The target was a bacterial acylphosphatase, a small enzyme that hydrolyses acyl phosphates. The site addressed by the minibinder comprised an exposed β-strand, the helix beside it and the neighbouring loops. All structures and binding effects described here were predicted by computation, and none was measured in a laboratory.

Target sequence: MAEPISMRVSVSGKVQGVFYRVTVQDWAQELGVKGWVRNEPDGSVTALLQHQHKPVLDEMLRRMWQGPPKAVVLTLHSEQLEAQLQYDEFSVLR

Starting binder, 91 residues: MRTETIKTEHFNIELEVRRERFPGSDREPYKVEIRFIEKPGKPRAYLKSSIFAPSEAAAFAAAREKAEKIAAAAQDPRRMAELRRAARRLQ

The two are predicted to dock like this:
Amino acid sequence: MAEPISMRVSVSGKVQGVFYRVTVQDWAQELGVKGWVRNEPDGSVTALLQHQHKPVLDEMLRRMWQGPPKAVVLTLHSEQLEAQLQYDEFSVLR
Amino acid sequence: MRTETIKTEHFNIELEVRRERFPGSDREPYKVEIRFIEKPGKPRAYLKSSIFAPSEAAAFAAAREKAEKIAAAAQDPRRMAELRRAARRLQ
């Protein structure tokens, strides 16, 4: 069984207080992506995304770059991670 | 396509920037890929990170900041081993 691909994503800009995290969760549920998303103290948003297929993760990145209507994404940084815990769902964390 | 190389005592870090096609997006970003190369003359990518930004200048600025952090972390042998494992998985 192949291990899923895990990516850490950090998003900077006007991304807190604009429904970014719940929108990312909705997209993840639609696409079958597992992991989590949270606000960071510096105003950025961080997510961990897991899926077996890289094109699905690429689509998540495209959506996260666009963001919800009130968000203004200035940078999006992605990095593939070595082996991580496998997640059963996509959670919004505090 | 534009490239830059940051040389350190033990590593080269390559930055490669291009326009990224995001179908359906109003804002096609500039994508910079960061590759960490341990040996001059026999380059191998050890880490691949991607940064998306609204301009070429912003993409390079973010990438240089990240590359400096990676170069500093690579001075620690345990952190270097982590970078090598991550790069092998990303290839």
């Amino acid at each position: 069984m192949a291990e899923p691909i895990s990516m850490r994503v950090s998003v900077s800009g006007k991304v807190q207080g604009v429904f970014y995290r719940v929108t990312v969760q909705d997209w993840a549920q639609e696409l079958g992506v597992k992991g989590w998303v949270r606000n960071e103290p510096d105003g950025s948003v961080t997510a961990l995304l897991q899926h077996q297929h890289k094109p699905v993760l690429d689509e998540m990145l495209r959506r996260m770059w666009q963001g919800p209507p009130k968000a203004v994404v200035l940078t999006l940084h992605s990095e593939q991670l070595e082996a991580q815990l496998q997640y059963d769902e996509f959670s919004v964390l505090r | 396509m534009r490239t830059e190389t940051i040389k350190t005592e033990h590593f080269n870090i390559e930055l490669e920037v291009r326009r990224e096609r995001f179908p359906g997006s109003d804002r096609e970003p500039y994508k910079v890929e960061i590759r960490f190369i341990e040996k001059p003359g026999k380059p191998r990518a050890y880490l691949k990170s991607s940064i998306f930004a609204p301009s070429e200048a912003a993409a390079f600025a973010a990438a240089r900041e990240k590359a400096e952090k990676i170069a500093a972390a690579a001075q620690d042998p345990r952190r270097m081993a982590e970078l090598r494992r991550a790069a092998r998985r990303l290839q």

In the starting model, Ser50 and Phe52 in the binder's fourth strand paired, backbone to backbone, with target Ser78 and Leu76. A binder loop spanning Phe22 to Pro29 lay over target Arg62, Trp65 and Gln66, and both binder helices added contacts. Each variant was made from the best design so far, and its changes were retained only if it improved on that design.

## Variant 1

Arg27Lys altered a loop residue that lay against target Trp65 and hydrogen-bonded to the backbone of Trp65 and Val73. It came with Ser50Thr, opposite target Ser78, and Leu90Phe, at a helical position touching target Gln80. The predicted verdict on these changes was greatly reduced binding. The binder could no longer be placed reliably on the target. Lysine may have been unable to reproduce arginine's hydrogen bonds, although its effect was not isolated.

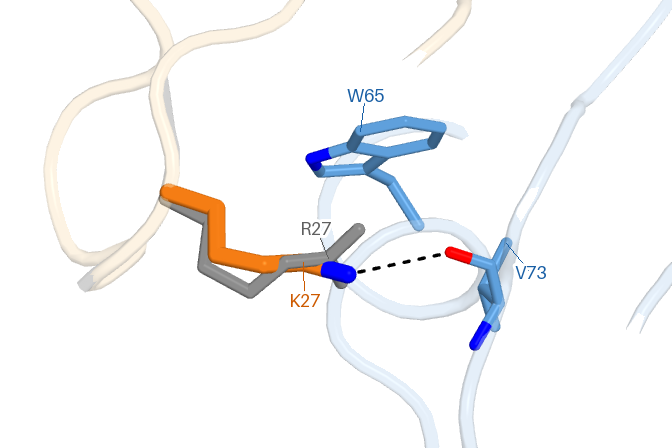
Arg27Lys near target Trp65 and Val73, with the old side chain in gray, the new one in orange and target residues in blue. These views use one predicted model apiece and draw its polar contacts as dashes; the text goes by what most predictions agree on, which may be fewer bonds.

## Variant 2

Leu47Ile and Phe52His changed strand residues that rested on target Glu79 and on target Trp65 and Leu76, respectively, while Glu82Leu lay outside the interface. The computed effect on binding was detrimental. His52 kept the backbone pairing and the Trp65 contact but lost its packing against Leu76, and Ile47 only grazed Glu79. Poorer nonpolar packing along the strand was a likely cause.

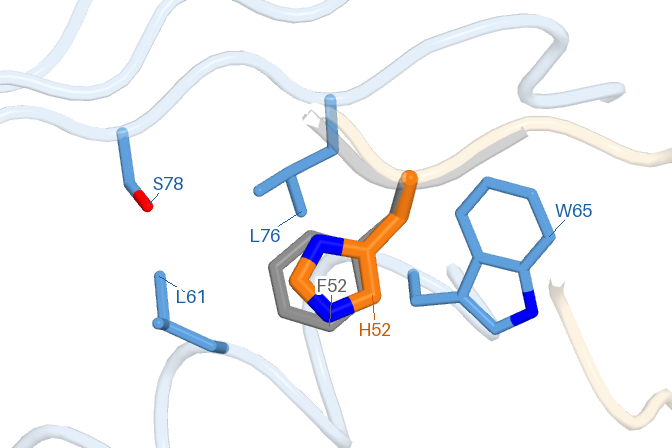
Phe52His among target Leu61, Trp65, Leu76 and Ser78.

## Variant 3

Arg27Trp and Phe52Ser replaced two residues touching target Trp65, and Ser50Leu changed the partner of target Ser78. In silico, the combination was expected to lower affinity sharply. No dependable complex emerged. Serine could hardly cover the surface that the phenyl ring had occupied, and a bulky tryptophan may also have disturbed the loop.

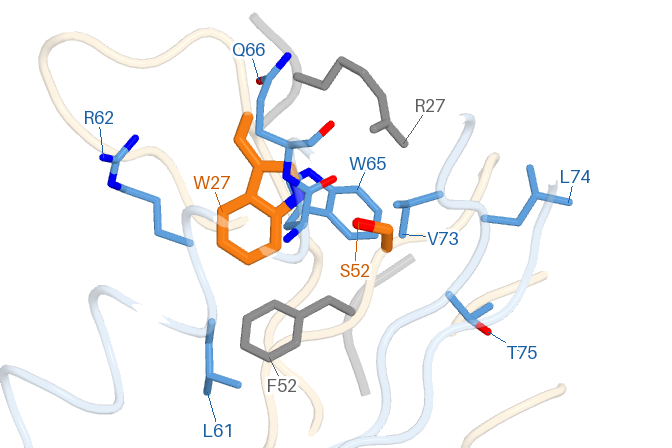
Phe52Ser and Arg27Trp with target Leu61, Arg62, Trp65 and Val73.

## Variant 4

Ser25Thr altered a loop residue hydrogen-bonded to target Gln66, and Ile51Val shortened a side chain lying on target His77. Pro40Arg and Met80Leu fell at positions without lasting target contact. Applied to this binder, the changes yielded a tighter predicted binder, and all four were carried forward. Thr25 packed against Trp65 and Gln66 in place of the hydrogen bond, Val51 stayed on His77, and binder Phe22 reached target Leu61. Threonine's extra methyl group may have seated the loop better, but no single change could be credited.

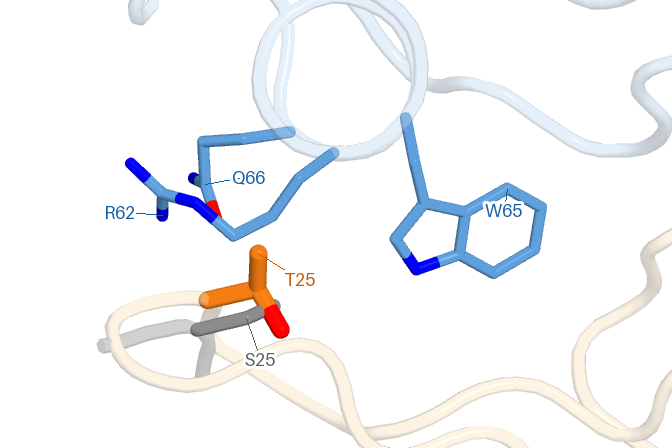
Ser25Thr beside target Arg62, Trp65 and Gln66.

## Variant 5

Thr25Glu and Val51Asn changed the residues now resting on target Trp65, Gln66 and His77. In the second helix, Arg89Asn replaced a contact with target Glu82, and Leu90Tyr a faint one with target Gln80 and Leu81. In this binder, the set was predicted to reduce binding severely. The binding mode became uncertain, possibly because charged or polar groups were costly to bury where Thr25 and Val51 had packed.

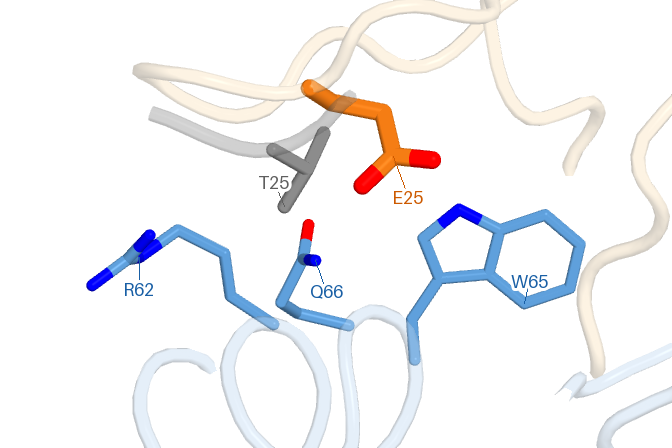
Thr25Glu beside target Arg62, Trp65 and Gln66.

## Variant 6

Asp26Pro and Arg27Ala replaced loop residues hydrogen-bonded to target Gln66 and Trp65, respectively. Val51Phe enlarged the side chain on target His77, and Arg84Leu lay away from the interface. The modelled verdict was far weaker binding. Without a reliable bound structure the cause stayed open, though proline restricts the backbone and lacks an amide hydrogen, and so could have reshaped the loop.

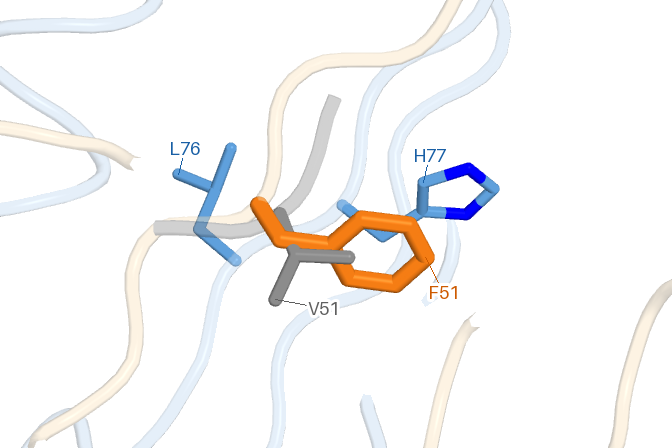
Val51Phe next to target Leu76 and His77.

## Variant 7

Thr25Tyr, Pro29Leu and Phe52Val changed three neighbours of target Trp65, and Val51Thr introduced a hydroxyl beside target His77. The predicted effect on binding was strongly detrimental. The model settled on no clear arrangement of the two proteins. Enlarging two side chains while shrinking a third plausibly spoiled the fit around the tryptophan.

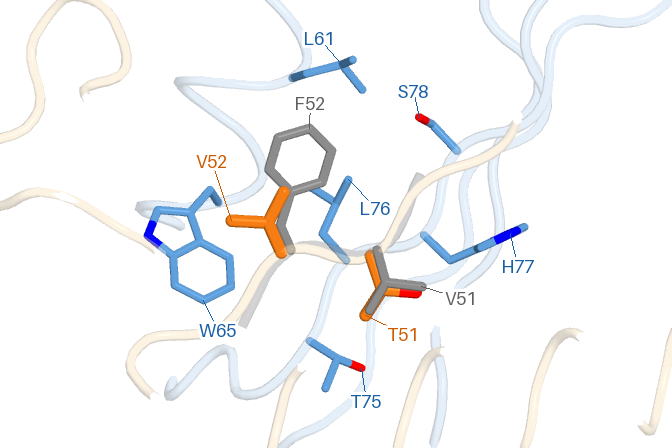
Phe52Val and Val51Thr with target Leu61, Trp65, Leu76 and His77.

## Variant 8

Phe52Ala removed the ring lying on target Trp65 and Leu76, and Lys66Glu reversed the charge of a helical residue salt-bridged to target Glu79. They came with Val51Phe, at target His77, and Leu15Tyr, outside the interface. In silico, these changes were expected to lower affinity greatly. No credible complex was obtained, consistent with lost aromatic packing, repulsion between the glutamates, or both.

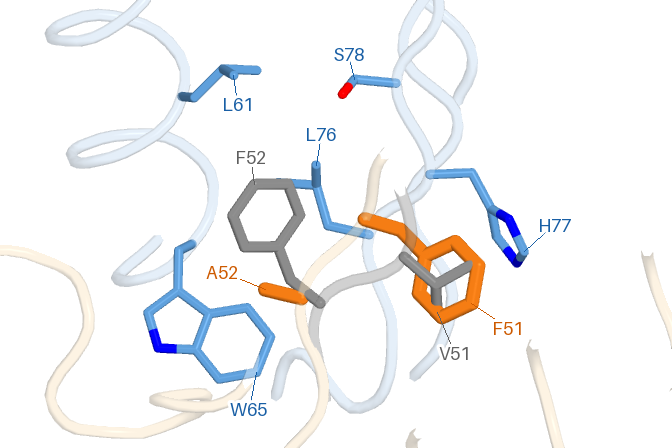
Phe52Ala and Val51Phe with target Trp65, Leu76, His77 and Ser78.

## Variant 9

Asp26Ser and Arg27Tyr altered the loop residues bonded to target Gln66 and Trp65, and Lys48Arg a strand residue that brushed target Glu79. Applied together, they yielded a much looser binder in the prediction. Its position on the target was unresolved. Lys48Arg conserved charge, so the loop changes seemed the likelier cause, though this was not tested separately.

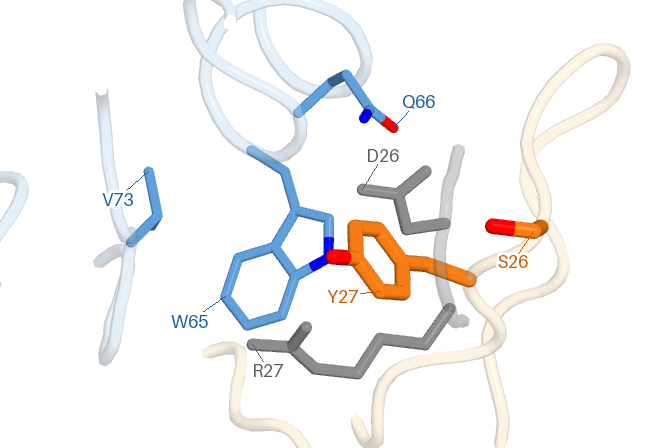
Arg27Tyr and Asp26Ser near target Trp65, Gln66 and Val73.

## Variant 10

Pro29Gly and Ser49Gly removed side chains lying against target Trp65 and Glu79, respectively, and Ala86Leu enlarged a helical residue just within reach of target Glu82. In this binder, the changes were computed to reduce binding markedly. No well-defined interface remained. Two glycines may have made the loop and strand too flexible to hold their bound shapes.

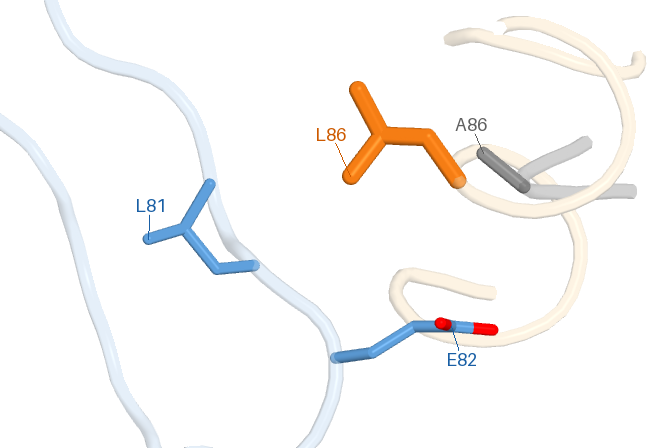
Ala86Leu beside target Leu81 and Glu82.

## Variant 11

Asp26Ser and Pro29Val changed the loop's contacts with target Gln66 and Trp65, while Lys66Arg exchanged the basic partner of target Glu79. The predicted verdict was a large loss of binding. The complex was too uncertain for contacts to be read. Arginine could in principle have kept the salt bridge, which pointed tentatively to the loop.

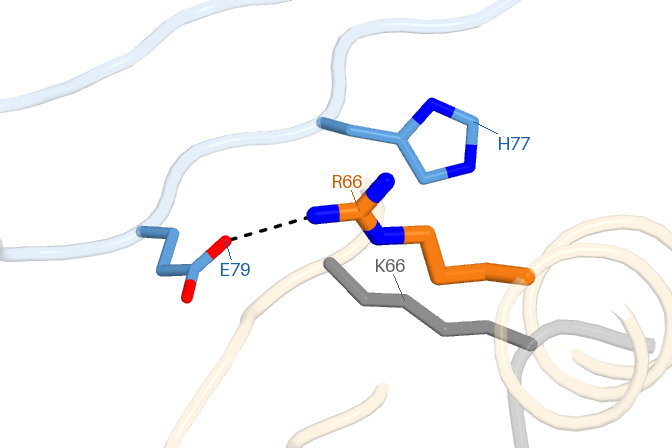
Lys66Arg near target His77 and Glu79.

## Variant 12

Pro23Gly altered a loop residue whose backbone bonded to target Arg62. Ala53Ser changed a strand residue lightly touching target Trp65, Leu74 and Thr75, and Ala86Phe a helical one grazing target Glu82. The modelled effect on binding was unfavorable. Gly23 kept the hydrogen bond, Phe86 lay against target Leu81 and Glu82, and binder Pro54 settled onto Trp65, but Ser53 no longer reached Thr75 and binder Phe22 left target Leu61. These mixed shifts did not explain the result, although added loop flexibility may have contributed.

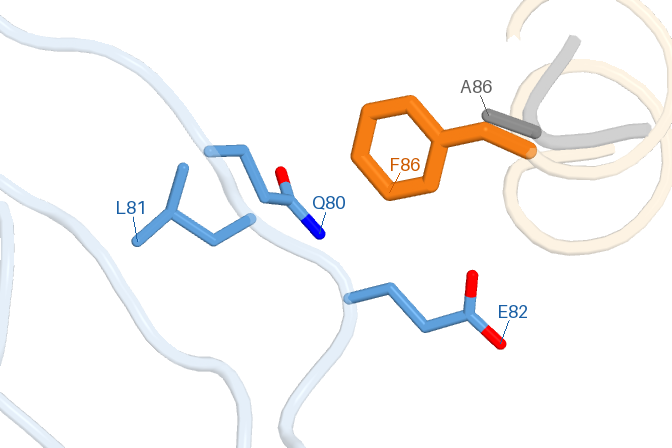
Ala86Phe beside target Gln80, Leu81 and Glu82.

## Variant 13

Phe22Arg replaced a loop ring resting on target Leu61, Arg62 and Trp65. Pro54Gly changed a residue skimming target Trp65 and Leu74, and Lys66Leu removed the charge paired with target Glu79. In silico, affinity was expected to fall steeply. The binder found no trustworthy placement, perhaps because a positive charge had been set beside Arg62 just as the salt bridge was removed.

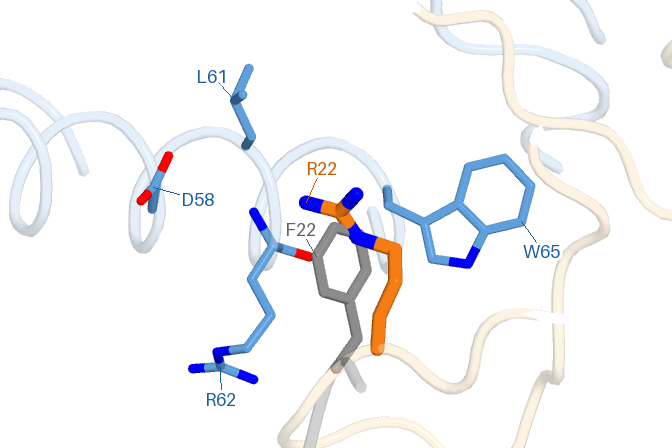
Phe22Arg among target Asp58, Leu61, Arg62 and Trp65.

## Variant 14

Pro29Trp enlarged a neighbour of target Trp65, while Ser50Asn, Val51Ser and Phe52Asn rewrote the strand facing target Ser78, His77 and Leu76. Applied to this binder, they yielded a far weaker predicted interaction. The bound geometry could not be established. Polar side chains at binder positions 51 and 52 probably matched the target's rings and leucine poorly.

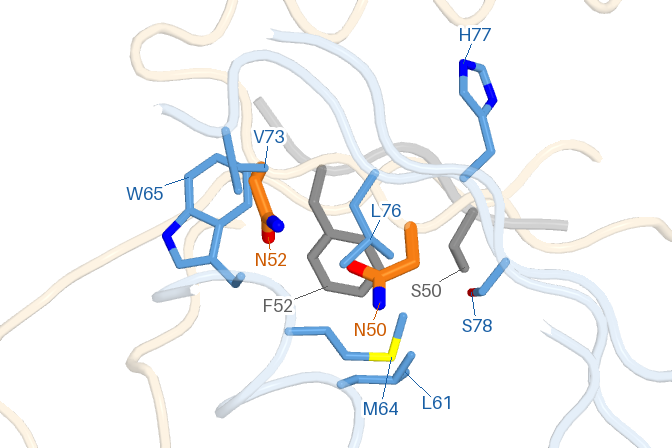
Phe52Asn and Ser50Asn with target Trp65, Leu76, His77 and Ser78.

## Variant 15

Lys48Val changed the strand residue that brushed target Glu79, and Ser50Glu the one paired with target Ser78. Phe36Leu, in the third strand, affected no steady contact. In this binder, the changes were predicted to boost binding, and all three passed into the best design so far.

Val48 formed a backbone hydrogen bond with target Gln80, extending the strand pairing. Glu50 kept its bond to Ser78 and gained a salt bridge with target Lys54, despite lying near the like charge of target Asp58. Binder Lys66 now also packed against Glu79, and binder Ala86 against target Gln80 and Leu81, whereas binder Phe22 lost touch with target Leu61. Valine's preference for β-strands and the new charge pair were both plausible contributors, but their shares could not be separated.

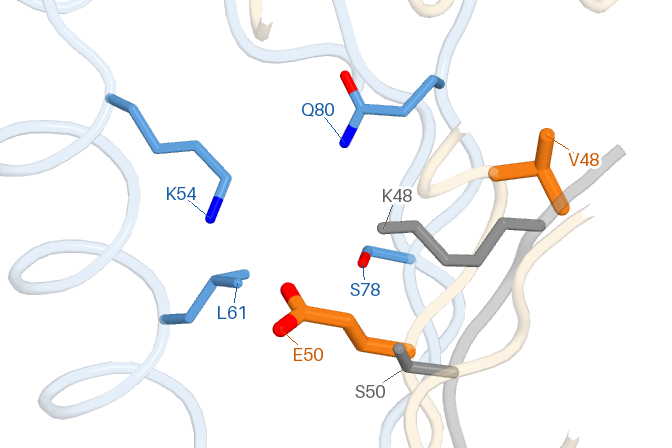
Ser50Glu and Lys48Val with target Lys54, Leu61, Ser78 and Gln80.

## Variant 16

Phe22Arg replaced the ring on target Arg62 and Trp65, and Glu50Ile removed the charge facing target Lys54. Phe52Pro changed the residue now lying against target Leu61, Trp65 and Leu76. The computed verdict was much poorer binding. No convincing complex was found. Proline cannot donate a backbone hydrogen bond and may have broken the pairing with Leu76, compounding the removal of two rings and a salt bridge.

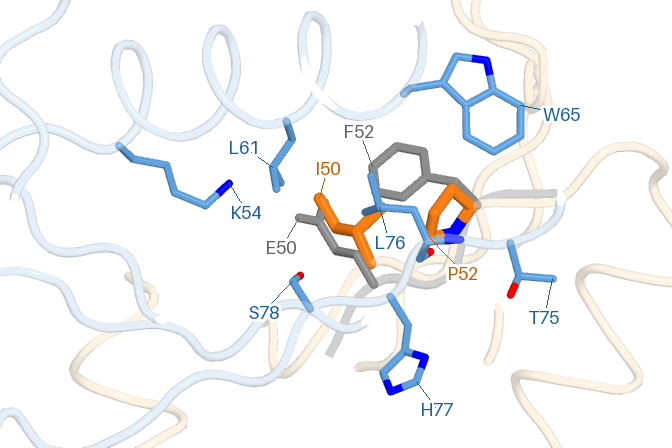
Phe52Pro and Glu50Ile with target Lys54, Trp65, Leu76 and Ser78.

## Variant 17

Phe22Asp put an acid in place of the ring on target Arg62 and Trp65. Asp26Asn altered a residue bonded through its backbone to target Gln66, and Ser49His one hydrogen-bonded to the backbone of target Ser78. The predicted effect on binding was highly detrimental. The binder's orientation was left in doubt. Loss of the phenyl ring, or crowding of the paired strands by histidine, could have been responsible.

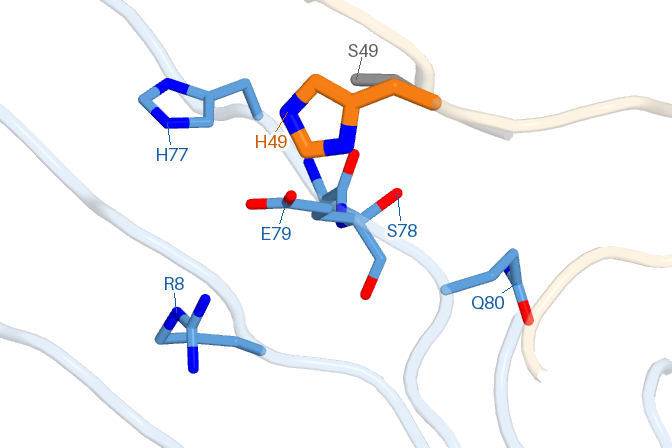
Ser49His near target Arg8, His77, Ser78, Glu79 and Gln80.

## The resulting design

The best design overall was variant 15, which was predicted to bind far better than the start. It carried Ser25Thr, Pro40Arg, Ile51Val and Met80Leu from variant 4, together with Phe36Leu, Lys48Val and Ser50Glu.

Final sequence: MRTETIKTEHFNIELEVRRERFPGTDREPYKVEIRLIEKRGKPRAYLVSEVFAPSEAAAFAAAREKAEKIAAAAQDPRRLAELRRAARRLQ

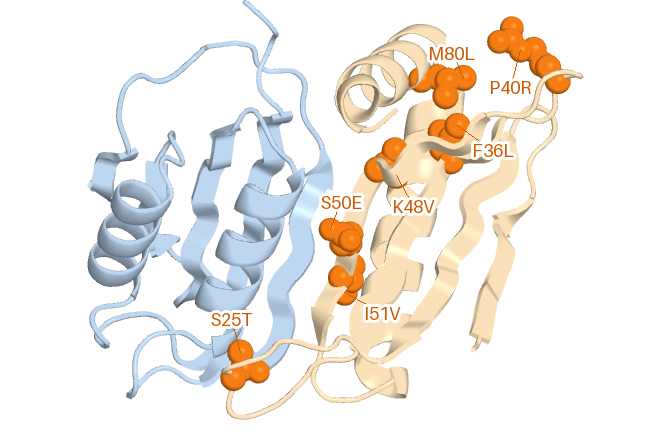
The whole final complex, with the target in pale blue, the binder in pale orange and side chains that differ from the start as orange spheres.

Because changes always came in groups, preferences at single positions remained inferences. The predictions favored a binder strand paired with target Leu76, Ser78 and Gln80. In its best form it had valine at 48, a small hydrogen-bonding residue at 49, an acid at 50 facing target Lys54, an aliphatic residue at 51 on target His77, and phenylalanine at 52 against target Leu61, Trp65 and Leu76.

They also favored a loop fitted around target Trp65 and its neighbours Arg62 and Gln66, with aromatic Phe22, rigid Pro23 and Pro29, compact Thr25, and hydrogen-bonding Asp26 and Arg27. From the binder's helices, basic Lys66 and Arg85 met target Glu79 and Glu82, while Ala86, Arg89 and Leu90 covered the patch around target Ile5 and Gln80. The predictions disfavored combinations that removed either interface phenylalanine, replaced the loop prolines or binder residues 26 and 27, put polar or bulky side chains at 51, or introduced glycine or proline into the pairing strand.